Engineer: How does a small protein hold on to a site that mixes greasy side chains, charged groups and a strand backbone able to form hydrogen bonds? The target is a DUF6894 domain-containing protein from Microvirga, and the binder has 70 residues.

Target sequence: MPRFYLDLFLGSQSNLDEEGHEIGSLRAVEIEALRTAGELARDRLFTMREANAEDIRVEVKDEHRRPILTVTISIRVDRSGQRS

Starting binder: MIKEILLEIMKDLAKEKIKEGFDAIITLKDIMKGEDENGDEEVEEITITVDLLKGKWKVEEKKTKIKKNN

Analyst: The binder pairs its first strand with target residues Ile68 to Asp78 and lays its first helix against a target helix. All structures and binding effects here are computed predictions, not laboratory measurements.

Engineer: What does D30R do? Asp30, on the binder's strand, sits against target Glu30.

Analyst: It is predicted to strengthen binding, and this candidate becomes the running best. Arg30 forms a salt bridge with target Glu30 and touches Leu69. Relieving the repulsion between two negative charges is the likely benefit.

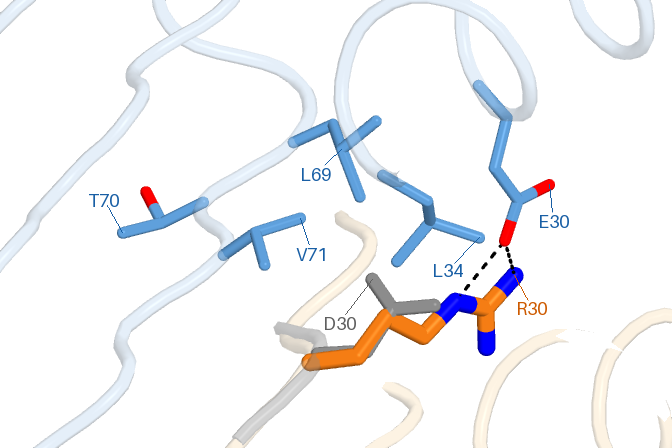
D30R near target Glu30 and Leu69, with the old side chain gray, the new one orange and target residues blue. Here and below, any dashes link polar atoms that lie close in one sampled model; the text counts only contacts that most of the models share.

Engineer: From there, what about T27L? The binder's Thr27 pairs through its backbone with target Ser74.

Analyst: Predicted binding is reduced, so threonine stays. Leucine keeps the backbone bond, though binder Lys33 stops packing against target Ile68. Threonine's branching near the backbone may suit this strand better.

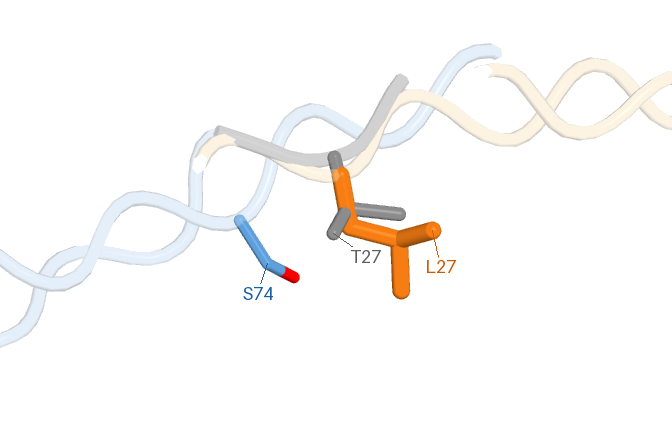
T27L beside target Ser74.

Engineer: And K29I with R30I? On the binder's strand, Lys29 has a backbone bond to target Thr72, and Arg30 has its salt bridge.

Analyst: Predicted binding is essentially unchanged, and neither change is kept. The binder shifts, with Ile29 pairing to target Ser74 and Ile30 resting on target Ile73. Avoiding the acid at position 30 may matter more than making the bridge, although the second change and the shift blur that comparison.

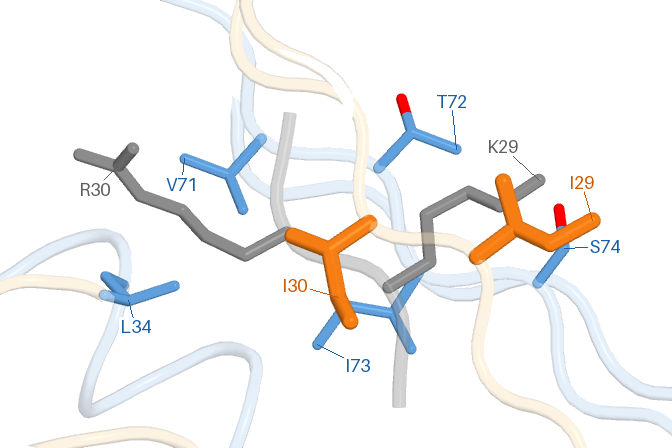
K29I and R30I near target Thr72, Ile73 and Ser74, with the old binder laid onto the new pose.

Engineer: What happens with I26S? That strand isoleucine only grazes target Leu45, Ile73, Ser74 and Ile75.

Analyst: The candidate is far less likely to bind, by the model, and is dropped. It has no reliable placement on the target. Such light contacts hardly explain the loss, but Ile26 may supply hydrophobic bulk that supports the binder's fold next to the interface.

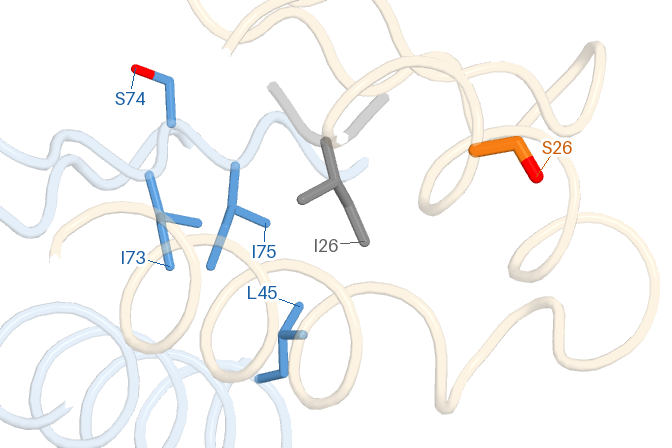
I26S laid onto the earlier pose, near target Leu45, Ile73, Ser74 and Ile75.

Engineer: In the binder's helix, Leu13 lies against target Ala41, Arg42, Leu45 and Ile73. How does L13A fare?

Analyst: It is expected to help, and joins D30R in the running best. Ala13 meets target Leu45 and Phe46, while binder Ile9 trades target Leu34 for Arg35, Gly38 and Glu39. The smaller side chain probably lets the helix settle differently, at the cost of some contacts near its start.

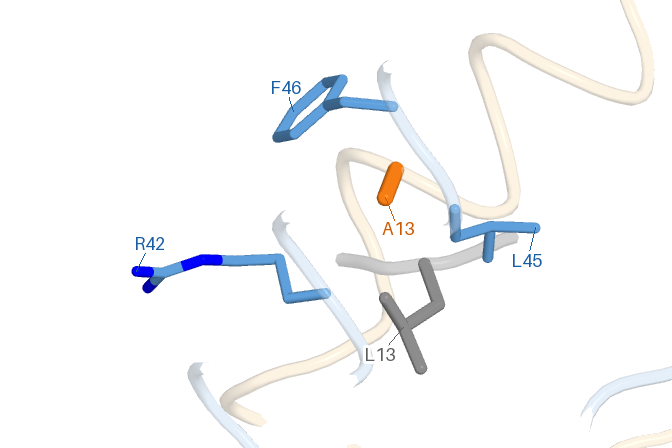
L13A near target Arg42, Leu45 and Phe46, with the old binder laid onto the new pose.

Engineer: What about L52A? Leu52 is in a binder loop and has no consistent contact with the target.

Analyst: Predicted binding is improved, so the change carries forward. Ala52 only brushes target Ser80. Elsewhere, binder Ile5 gains target Leu34 and binder Ile26 gains target Leu45, while binder Gly21 loses a hydrogen bond to Ser80. The effect may be indirect, since these contacts offer no clear cause.

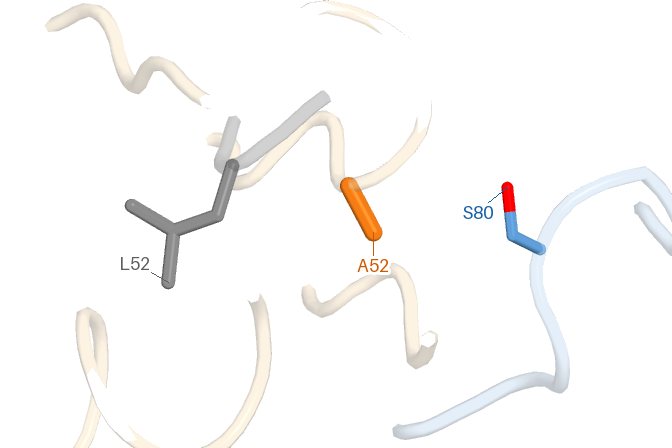
L52A near target Ser80, with the old binder laid onto the new pose.

Engineer: Phe22, at the start of the binder's strand, sits among target Arg49, Glu50, Val77 and Arg79. What does F22E do?

Analyst: It is predicted to weaken binding greatly, and phenylalanine stays. Glu22 keeps only faint contact with target Arg49 and Val77. Despite the nearby positive charges, this spot seems to favor a broad ring that can cover valine and the carbon stems of the arginines.

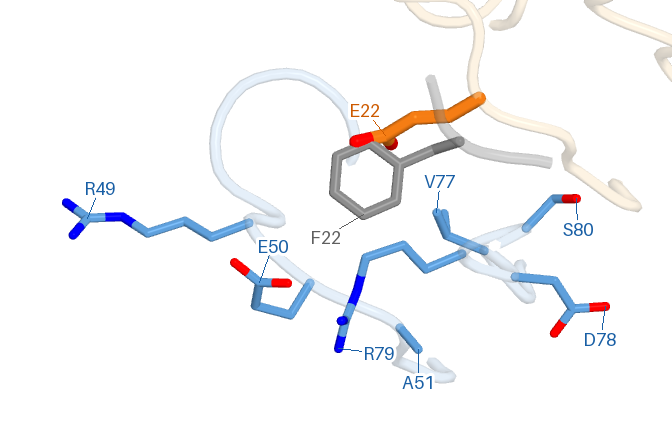
F22E among target Arg49, Glu50, Val77 and Arg79.

Engineer: And next door, D23P? Binder Asp23 shares a backbone bond with target Asp78 and touches Ser80 and Arg83.

Analyst: That is expected to hurt badly, and it is not kept. Pro23 loses the bond, and the pairing slips by two residues, so binder Ile25 now meets target Asp78. Proline has no backbone amide hydrogen to donate and fits strands poorly, which probably explains the slip.

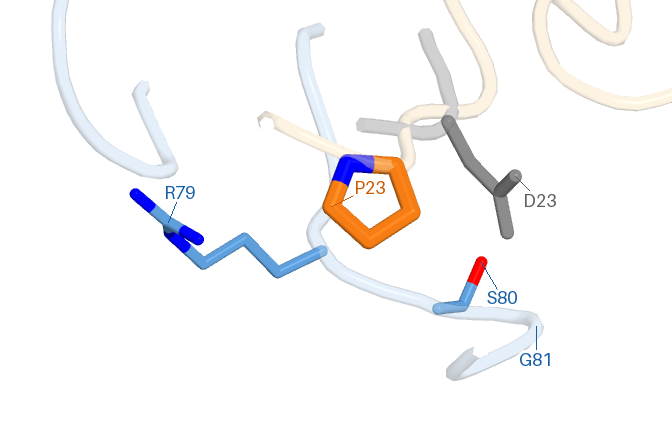
D23P near target Arg79, Ser80 and Gly81, with the old binder laid onto the new pose.

Engineer: How about I9V? From the binder's helix, Ile9 contacts target Arg35, Gly38, Glu39 and Arg42.

Analyst: Predicted binding stays about level, so the running best retains isoleucine. Valine still reaches target Gly38 and Glu39, and binder Met1 and Ile5 pick up target Ile31. Those gains may offset the shorter reach.

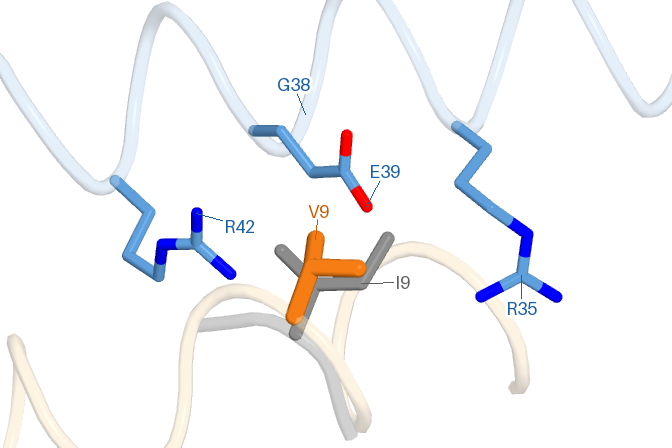
I9V facing target Arg35, Gly38, Glu39 and Arg42.

Engineer: What of A14I with L53Q? Ala14 in the binder's helix skims target Leu45, and Leu53 in its loop leans on target Ser80.

Analyst: This candidate is more likely to bind, by the model, and both changes enter the running best. Ile14 still only skims target Leu45, and Gln53 lightly meets target Ser80 and Gly81. The contacts don't explain the gain, and neither change can be credited alone.

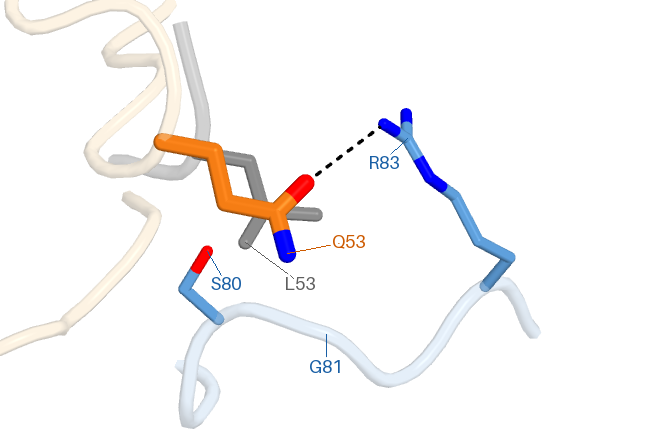
L53Q near target Ser80, Gly81 and Arg83.

Engineer: Ile2, early in the binder's helix, rests on target Leu34. What does I2W give?

Analyst: Predicted binding is reduced, and isoleucine remains. Tryptophan reaches target Glu30 and Val71 as well as Leu34, so wider contact need not mean a better fit. Its bulk may be awkward here.

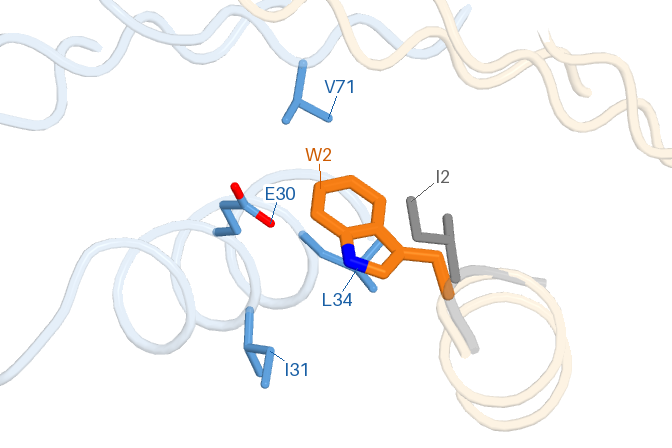
I2W near target Glu30, Leu34 and Val71.

Engineer: And E16R with I31S? Glu16 in the binder's helix touches target Phe46, and Ile31 in its strand pairs with target Thr70.

Analyst: The candidate is about as likely to bind, by the model, and neither change carries forward. Arg16 still touches target Phe46, and Ser31 keeps the backbone bond. Both contacts seem able to survive quite different side chains.

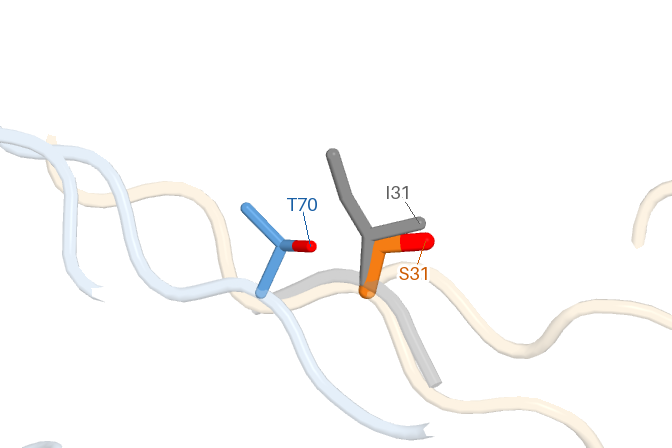
I31S beside target Thr70.

Engineer: Suppose I9K comes with T27L. Binder Ile9 lies along the target helix from Arg35 to Arg42, and binder Thr27 pairs with target Ser74.

Analyst: Together they are predicted to weaken binding sharply, so both are dropped. The binder moves, Leu27 loses the backbone bond, and Lys9 contacts target Arg35 and Gly38. Lysine near the target's arginines may add repulsion, but T27L alone is unfavorable in an earlier design, so the blame cannot be cleanly divided.

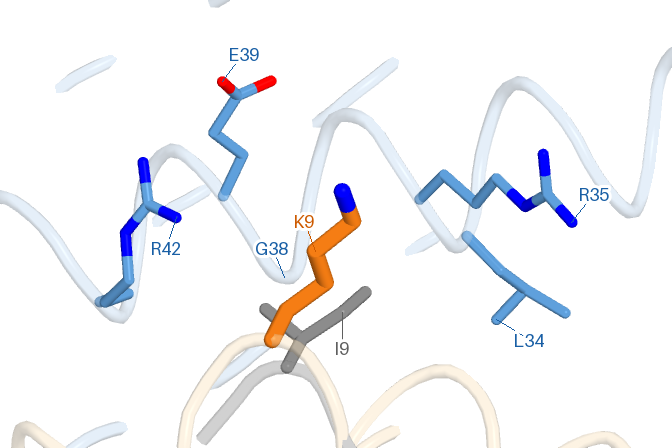
I9K facing target Arg35, Gly38, Glu39 and Arg42.

Engineer: What about I26Q? Binder Ile26 is again in light contact with target Leu45 and Ile73 through Ile75.

Analyst: Predicted binding is greatly reduced, and isoleucine stays. No dependable bound arrangement emerges, so there are no new contacts to trust. Glutamine is larger than serine yet fares similarly, which suggests that this position needs nonpolar character and not just size.

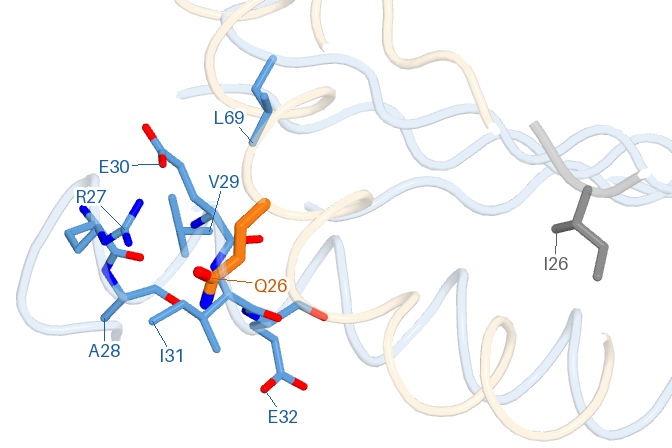
I26Q laid onto the earlier pose, with target Arg27 through Glu32 and Leu69 drawn.

Engineer: How does I9D with I26Y do? Those binder isoleucines start with the same neighbors, around target Gly38 and Ile75 respectively.

Analyst: The pair is expected to hurt severely and is set aside. Asp9 keeps only target Gly38, Tyr26 presses on target Ile75, and binder Met10 loses target Arg42 and Leu45. Aspartate may be repelled by target Glu39, or tyrosine may crowd its surroundings; this candidate cannot separate the two.

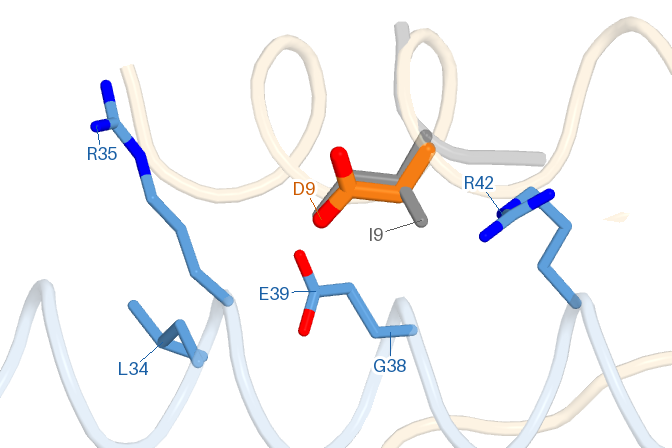
I9D facing target Arg35, Gly38, Glu39 and Arg42.

Engineer: Lys17 in the binder's helix hydrogen-bonds to the backbone of target Leu45, Phe46 and Met48, and lies against the first two. What does K17R do?

Analyst: It is predicted to weaken binding, so lysine stays. Arginine preserves the hydrogen bonds but loses the packing against target Phe46. Lysine's compact charged tip probably fits the end of this target helix better than a broad, flat group.

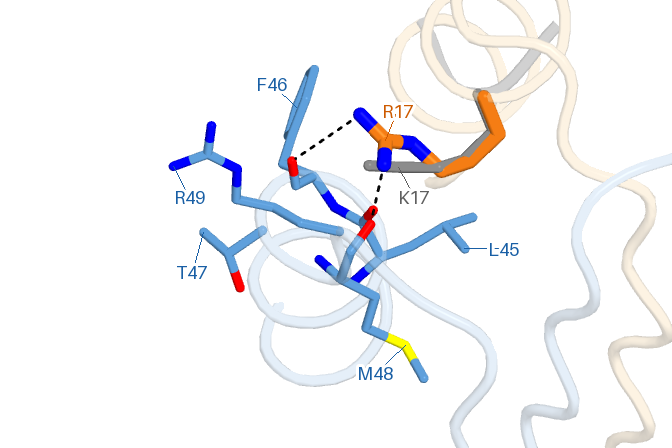
K17R near target Leu45, Phe46 and Met48.

Engineer: And I9Y, where the binder's isoleucine meets target Arg35, Gly38, Glu39 and Arg42?

Analyst: Predicted binding is practically unchanged, and the running best stands. Tyrosine adds a hydrogen bond to target Arg35 and keeps the other contacts except Arg42. Target Gly38 has no side chain, which may leave room for residues of different sizes.

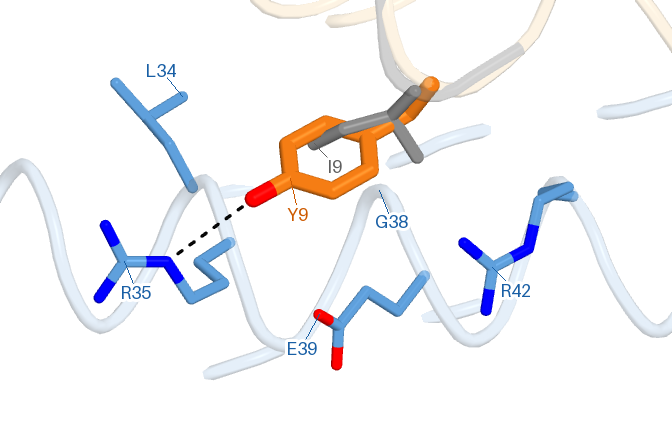
I9Y facing target Arg35, Gly38, Glu39 and Arg42.

Engineer: Which design is best overall?

Analyst: The one carrying D30R, L13A, L52A, A14I and L53Q. Its predicted binding is much improved over the start, and its interface is modelled with confidence.

Its sequence is: MIKEILLEIMKDAIKEKIKEGFDAIITLKRIMKGEDENGDEEVEEITITVDAQKGKWKVEEKKTKIKKNN

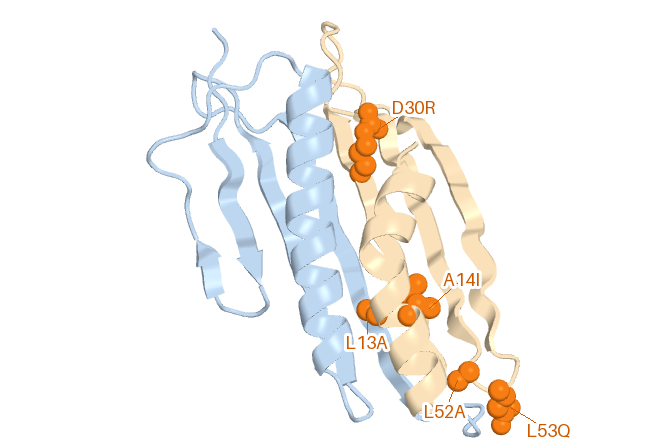
The whole final complex, with the target pale blue, the binder pale orange and side chains that differ from the start as orange spheres.

Engineer: So what does this target want from a binder?

Analyst: The predictions favor an unbroken strand pairing, with alternate binder residues from Asp23 to Lys33 bonded to the target backbone from Asp78 back to Ile68. Along that binder strand they favor an aromatic Phe22, a nonpolar Ile26, threonine over leucine at 27, and no acid at 30, where arginine complements target Glu30. Binder Leu28 and Met32 add hydrophobic packing, though no candidate varies them.

On the binder's helix, they favor isoleucine over tryptophan at 2, a small residue at 13, and Lys17 reaching the target backbone. Position 9 accepts isoleucine, valine or tyrosine; charges there remain suspect, but appear only alongside other changes. Ala52 and the pair of Ile14 and Gln53 are also favored, for unclear reasons. For predicted binding, the clearest things to avoid are glutamate at 22, proline at 23 and a polar side chain at 26.